Fitting a minibinder to the helices of FlgN

An isoleucine sits right beside an aspartate on one helix of our target, offering grease and charge side by side. The target is the flagella synthesis protein FlgN from Simiduia, and our binder is a 66-residue design with three helices. Nobody has made or assayed these binders, so every structure and effect on binding is a computed prediction.

Here is the target: MATPLPFQIAKIIDQECRAASNLLQLLKRESVALSQRNIDELANIIEQKSQELVTLDQAGKQRHALLTQQKLPADDKHWRLLLSRCRDEKLLQLWQSLEQNIKRCKMENETNGKLLARSQRVLDRLTAVLKGQSADTSLYNQKGNHNAGKRTLTYAQA

And here is the starting binder: MKELIEERLKKLEKLAKSVDLDEEQKEKVYSFVKLLRELEGENPEAQEFLFDALVVYLARFNQKRI

In silico complex, binder last:
């Protein structure tokens, strides 16, 4: 006998809920890593966030496949219609919990986005200096010798 | 040899693959990697800084996916 529709829906929502919860914890870890300038931790978080995003994308595809199986258009409107047709309070609570977690993820992500933008601006400026340094090394010899007779330590002589 | 550089390049490659980059974004990553290689052996502090810059850049694309 085929798995009942409410059971299939619950399985998909449970998968999404776990991924969203994992993502929320990763976003909180990311905030800490950014505040501490812990780049190694940030790199680890990037990989884990990407994995959770793949899981969320897969769950979305499973929702759309289920809608197609029910001969409904594959969009959010009809997903909510399918949920309401089941008249299953537990499923509605699971979906509401997922929506709440997604909202929390978006809030944490917005805060982290501001921190990342600030870090990026600082790093972009310094990167531009490094590119100029790589291209214009011959010019710094003249600037390193201001004031005749004064010792200026910059060893850039050829 | 330059195993620290190659470890960083492998880590960056893995991170870049974990983030869904479009063609313009890939070109920017390649530009950073090229600069990282040009500084090989000359300036370890600049190399460390460029690694940090690229990780922050990649983190921003993760952030935009959410």
């Amino acid at each position: 006998m085929a798995t009942p529709l409410p059971f299939q829906i619950a399985k998909i929502i449970d998968q999404e809920c776990r991924a969203a919860s994992n993502l929320l914890q990763l976003l909180k870890r990311e905030s800490v890593a950014l505040s501490q300038r812990n780049i190694d931790e940030l790199a680890n978080i990037i990989e884990q966030k990407s994995q959770e995003l793949v899981t969320l994308d897969q769950a979305g595809k499973q929702r759309h496949a289920l809608l197609t199986q029910q001969k409904l258009p594959a969009d959010d409107k009809h997903w909510r219609l399918l949920l309401s047709r089941c008249r299953d309070e537990k499923l509605l609570q699971l979906w509401q919990s997922l929506e709440q977690n997604i909202k929390r993820c978006k809030m944490e992500n917005e805060t982290n986005g501001k921190l990342l933008a600030r870090s990026q601006r600082v790093l972009d400026r310094l990167t531009a200096v490094l590119k100029g340094q790589s291209a214009d090394t011959s010019l710094y010899n003249q600037k390193g010798n201001h004031n005749a007779g004064k010792r200026t330590l910059t060893y850039a002589q050829a | 040899m330059k195993e620290l550089i190659e470890e960083r390049l492998k880590k960056l490659e893995k991170l870049a693959k974990s983030v869904d980059l479009d063609e313009e974004q890939k070109e920017k990553v390649y530009s950073f990697v090229k600069l990282l290689r040009e500084l090989e052996g000359e300036n370890p502090e600049a190399q460390e800084f460029l690694f940090d810059a690229l990780v922050v850049y990649l983190a921003r694309f993760n952030q935009k996916r959410i």

That isoleucine is the target's I39, next to D40. The binder's first helix lies along target residues D40 to S50, while its third runs from L130 and L123, past I39 and I46, to L53 and N109. Each round makes two replacements in the incumbent, the best binder so far, so we can seldom credit either alone.

We begin with K11M and L54M. The binder's K11 forms a salt bridge with the target's D40; L54 has no steady contact. Predicted binding is essentially unchanged, and the starting design stays. Neither methionine holds on to the target, which suggests that this bridge is dispensable.

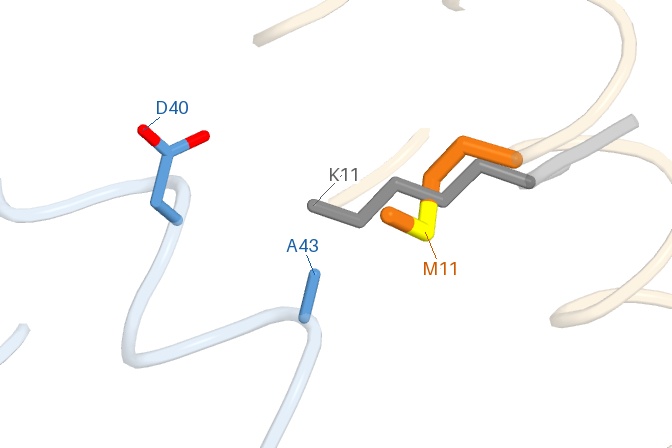
K11M near the target's D40 and A43, with the old side chain gray, the new one orange and target residues blue. These views use one predicted model apiece and draw its polar contacts as dashes; the text goes by what most predictions agree on, which may be fewer bonds.

Round two brings V56L and R60D to the third helix, where V56 touches the target's Q120 and L123, and R60 touches L116, A117 and Q120. The pair is predicted to improve binding and becomes the incumbent. The binder shifts: L56 reaches the target's I39 and makes a backbone hydrogen bond to S119, while D60 hydrogen-bonds to Q120. The binder's F32 also meets L126 and L130, so better nonpolar packing may contribute.

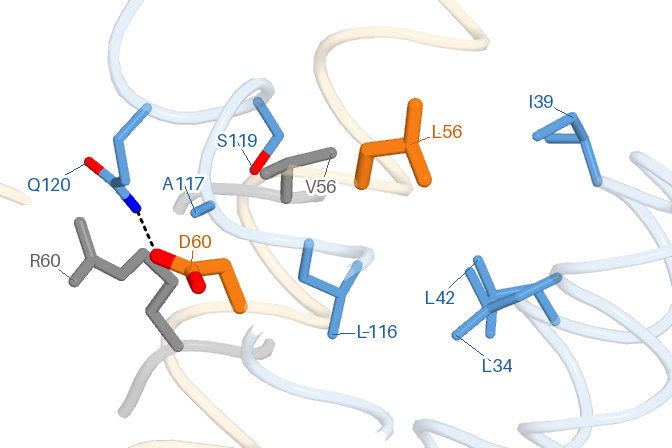
V56L and R60D among the target's I39, L116, S119 and Q120.

Next come K11A and K14G. K11 now rests on the target's A43, and K14 forms a salt bridge with E47. These replacements are predicted to impair binding, and we drop them. Both positions lose contact and the binder moves. Glycine may also loosen the first helix.

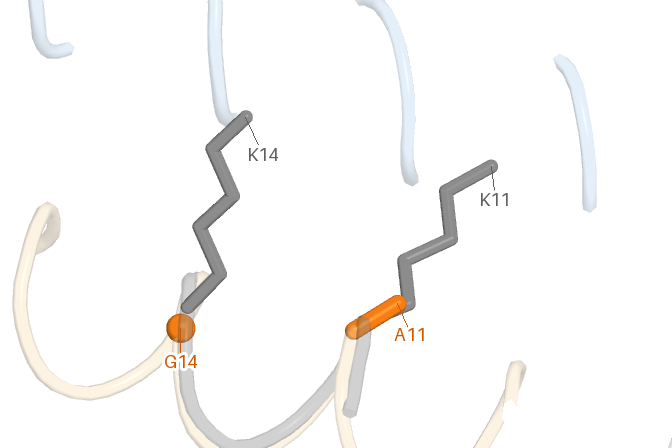
K11A and K14G, with the old binder laid onto the new pose and no target residue close enough to draw.

Round four tries V55F and N62Y. V55 nestles against the target's I39, L42 and A43; N62 hydrogen-bonds to K49 and S50. The change is predicted to impair binding severely and is discarded. No reliable arrangement of the complex emerges, so crowding by the rings is only a guess.

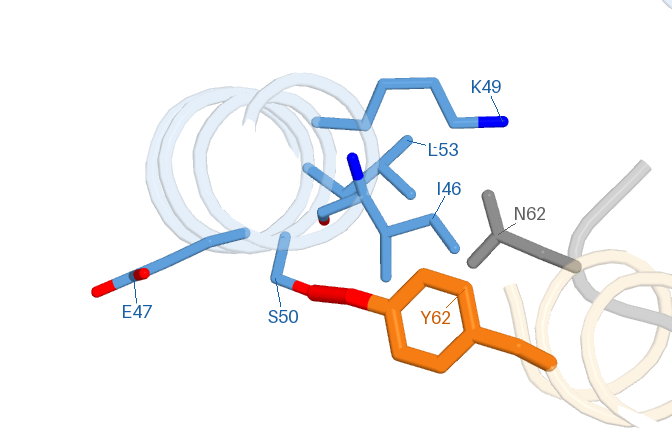
N62Y beside the target's I46, K49, S50 and L53.

Now take F32Y and R65W. F32 lies across the target's L123, L126, T127 and L130, and R65 touches L53. Together they are predicted to impair binding, so the incumbent stands. Tryptophan keeps L53, but tyrosine holds only L123 and hydrogen-bonds to D124. The shifted binder also leaves the target's L42, perhaps a costly loss of packing.

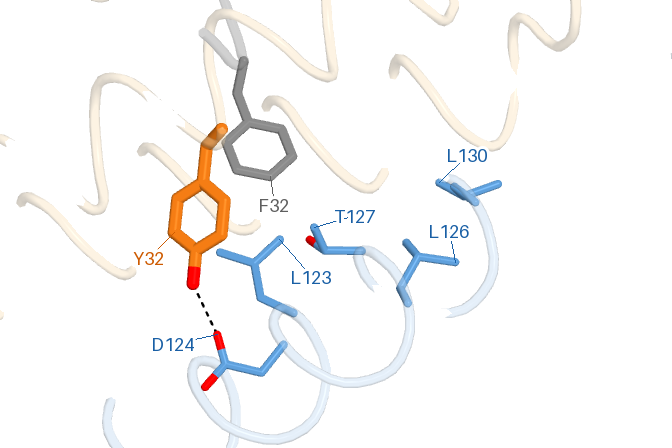
F32Y with the target's L123, D124, L126 and L130.

Round six pairs Y57F with A59W. Y57 touches the target's Q120 and L123, while A59 faces L42, I46 and L116. We set this pair aside, as it is predicted to impair binding greatly. The model cannot place the binder with confidence. Tryptophan in an alanine's space seems likelier trouble than a missing hydroxyl.

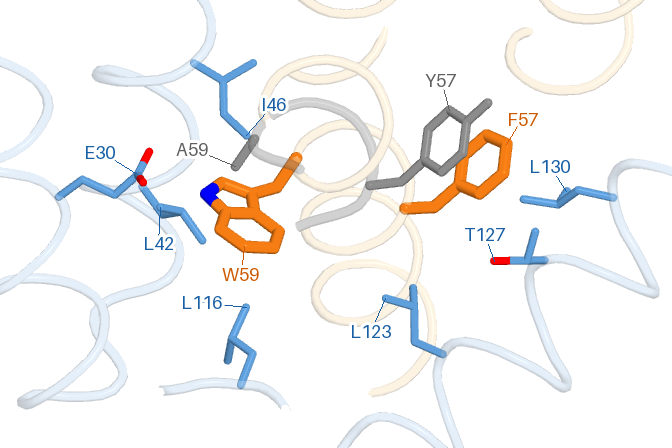
A59W and Y57F with the target's L42, I46, L116 and L123.

In round seven we have L35Y and N62Q. L35 has no steady partner, and N62 bonds to the target's K49 and S50. This is predicted to improve binding greatly, giving a new incumbent. Y35 makes no lasting contact. As the binder resettles, Q62 keeps both bonds, adds one to the backbone of I46, and packs against I46 and L53. Its extra methylene plausibly supplies the reach.

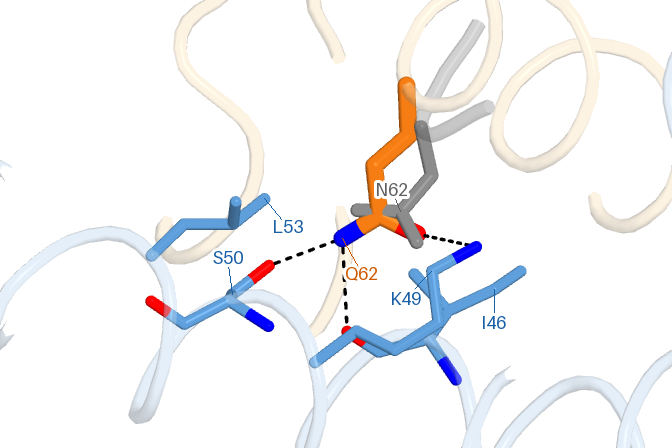
N62Q among the target's I46, K49, S50 and L53.

Then come K11H and Q62Y. K11 now touches the target's A43 and hydrogen-bonds to N44, and Q62 holds the network we just saw. The replacements are predicted to impair binding sharply and are not kept. Histidine only grazes the target. Tyrosine retains the S50 bond but loses those to I46 and K49, presumably because its ring cannot mimic an amide.

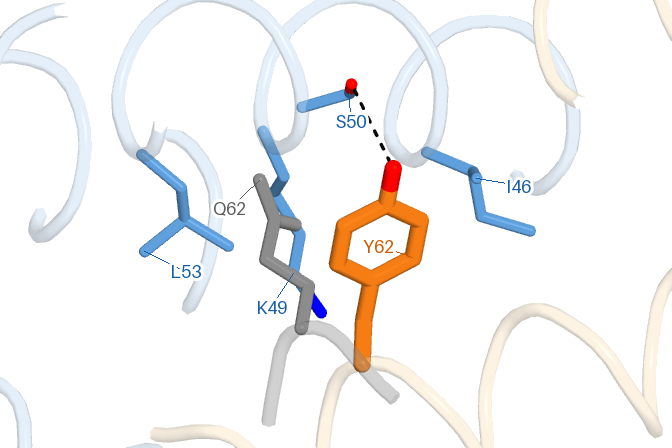
Q62Y against the target's I46, K49, S50 and L53.

Round nine makes R8Y and K14N, where the old residues form salt bridges with the target's D40 and E47, respectively. The pair is predicted to impair binding heavily, and the incumbent remains. Neither newcomer keeps a steady contact. This acidic stretch probably favors positively charged partners.

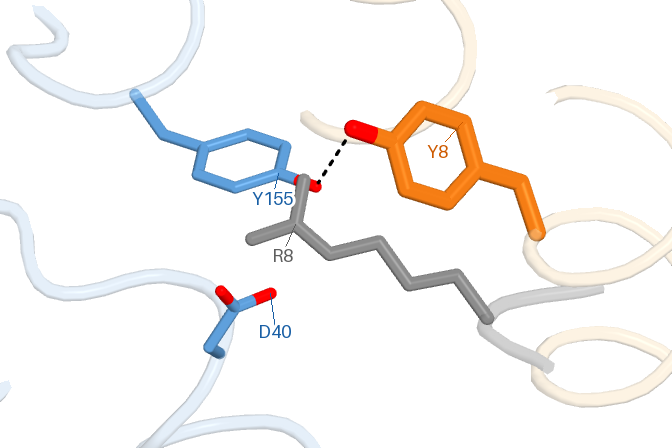
R8Y with the target's D40 and Y155.

Next are A59F and Q63M. A59 faces the target's L42, I46 and L116; Q63 hydrogen-bonds with N109 and touches G113 and L116. They are predicted to impair binding, so we leave them behind. Phenylalanine adds contacts with E30, L34 and N112, but methionine gives up L116 and the bond to N109's backbone. Either a crowded ring or the lost amide could be responsible.

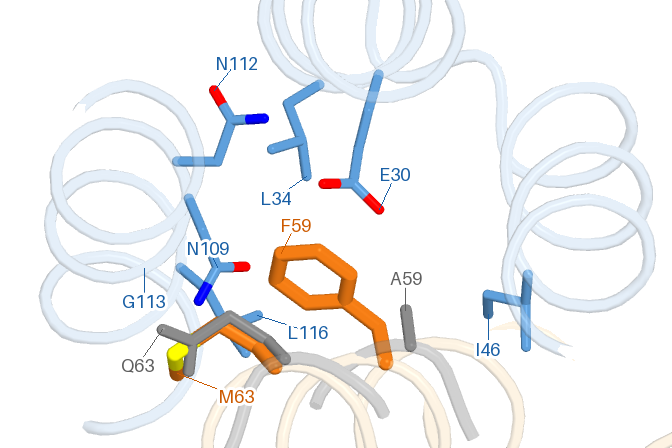
A59F and Q63M near the target's E30, L34, N109 and L116.

Round eleven tries F32L and I66V. F32 now touches the target's L130, and I66, at the binder's tip, touches L53 and N109. Predicted binding holds level, and we keep the incumbent. Both smaller residues preserve those contacts and leucine adds L123, suggesting some freedom of size here.

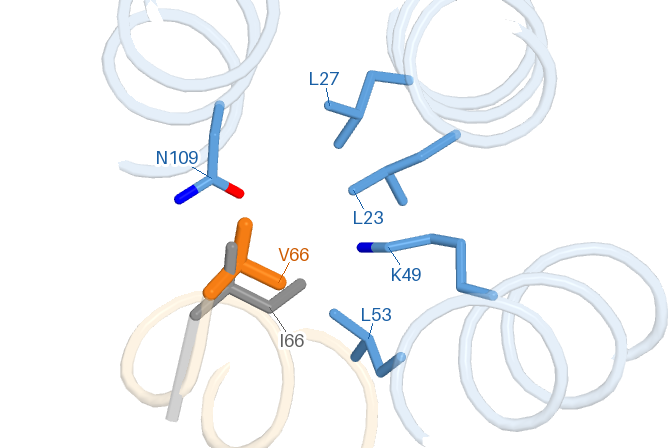
I66V near the target's L53 and N109.

K11M returns, this time with D52N. K11 touches the target's A43 and N44, and D52 lies against I39. The combination is predicted to improve binding and becomes the incumbent. M11 keeps only A43, while N52 stays on I39. The contacts do not explain the gain, though removing a negative charge near I39 and D40 may help.

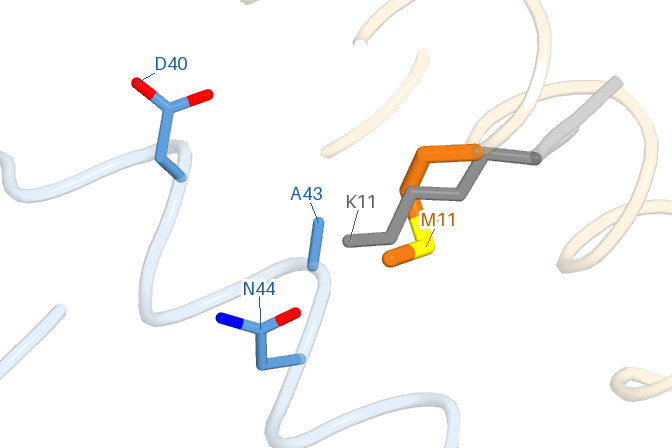
K11M beside the target's D40, A43 and N44.

Round thirteen combines L15F and Q62E. L15 sits on the target's A43, I46 and E47; Q62 bonds to I46, K49 and S50. This is predicted to impair binding severely and is rejected. No dependable complex appears. The ring may be too bulky, and glutamate cannot donate a hydrogen bond to I46's backbone.

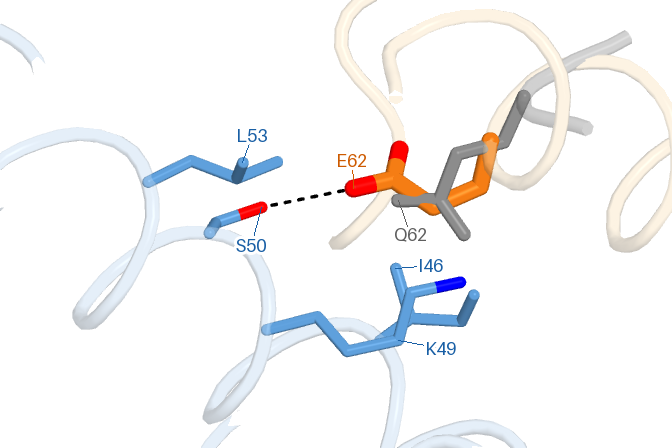
Q62E with the target's I46, K49, S50 and L53.

Now consider L15E and N52Y, with L15 on that same patch and N52 on the target's I39. These are predicted to impair binding greatly, leaving the incumbent in place. Tyrosine adds R37, but the binder's L56 loses I39 and its A59 loses L42. Glutamate keeps A43 and I46 while losing E47; a charge likely sits poorly on nonpolar surface beside another acid.

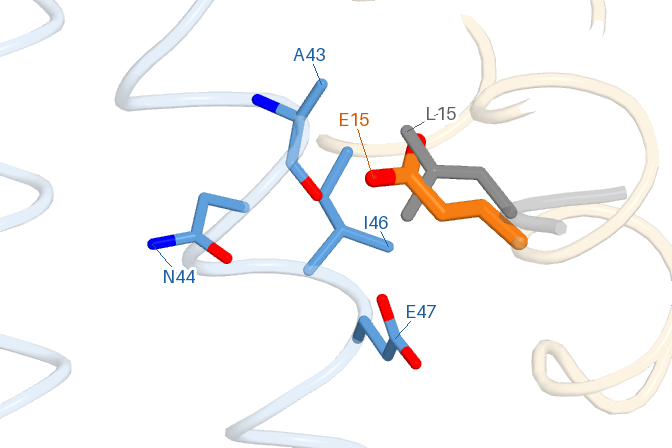
L15E facing the target's A43, I46 and E47.

Round fifteen brings E42K and F51Y. The binder's E42, in a loop, has no steady contact, and F51 leans on the target's I39. The pair is predicted to improve binding, and we carry it forward. K42 also lacks a partner, but Y51 keeps I39 and hydrogen-bonds to D40. A ring with a hydroxyl seems well matched to those neighbors.

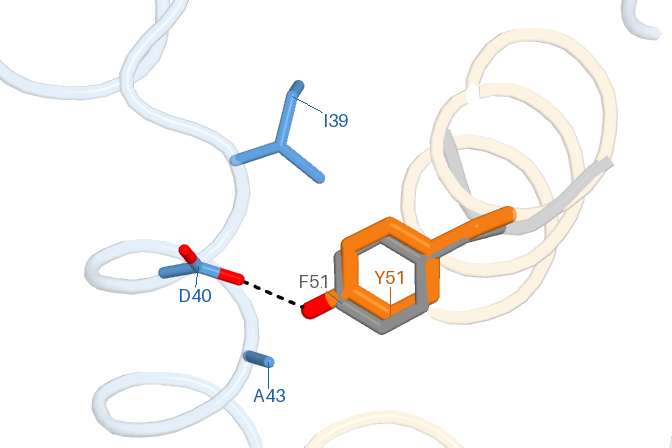
F51Y beside the target's I39, D40 and A43.

Round sixteen makes F32Q and F49I. F32 now touches the target's L126, and F49 just brushes V122. Predicted binding is about the same, so the incumbent stays. The binder shifts, Q32 loses contact and I49 finds L130, possibly an even trade.

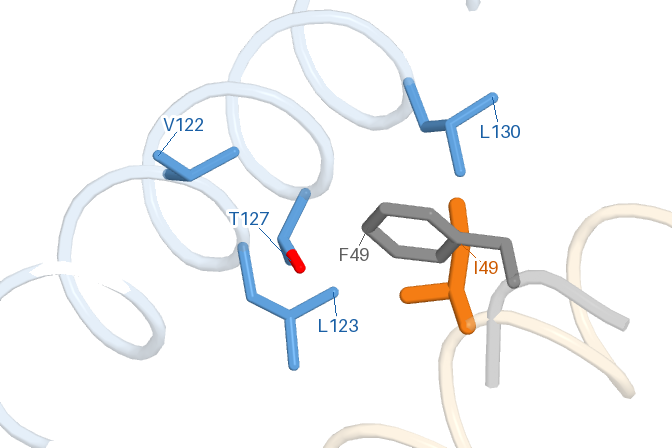
F49I near the target's V122, L123, T127 and L130.

Our best design therefore comes from round fifteen. It carries K11M, L35Y, E42K, F51Y, D52N, V56L, R60D and N62Q, has a confidently modelled interface, and is predicted to improve binding greatly over the start.

Here is its sequence: MKELIEERLKMLEKLAKSVDLDEEQKEKVYSFVKYLRELEGKNPEAQEFLYNALVLYLADFQQKRI

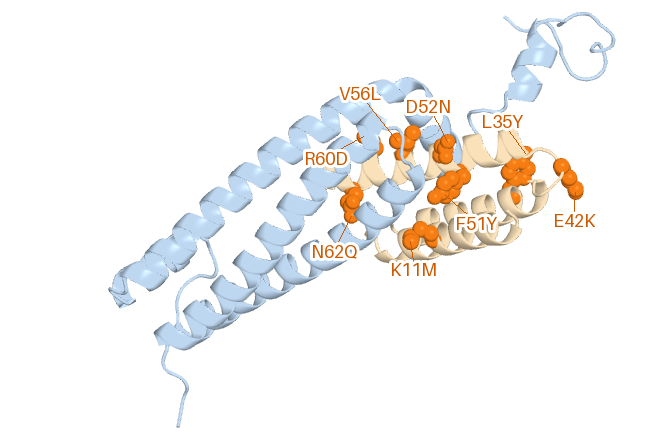
The whole final complex, with the target pale blue, the binder pale orange and side chains that differ from the start as orange spheres.

So what does FlgN want? The predictions favor compact nonpolar residues, the binder's L15, V55, L56 and A59, over the target's I39, L42, A43, I46 and L116. They favor glutamine at binder positions 62 and 63, bonding to the target's I46, K49, S50 and N109. Around the target's I39 and D40 they favor tyrosine at 51 and neutral asparagine at 52, with basic residues at 8 and 14 facing D40 and E47. Binder positions 11, 32, 49 and 66 look more forgiving. With the caution that every replacement had a partner, they argue against rings at 15, 55, 59 and 62, acids at 15 and 62, and giving up the lysine at 14.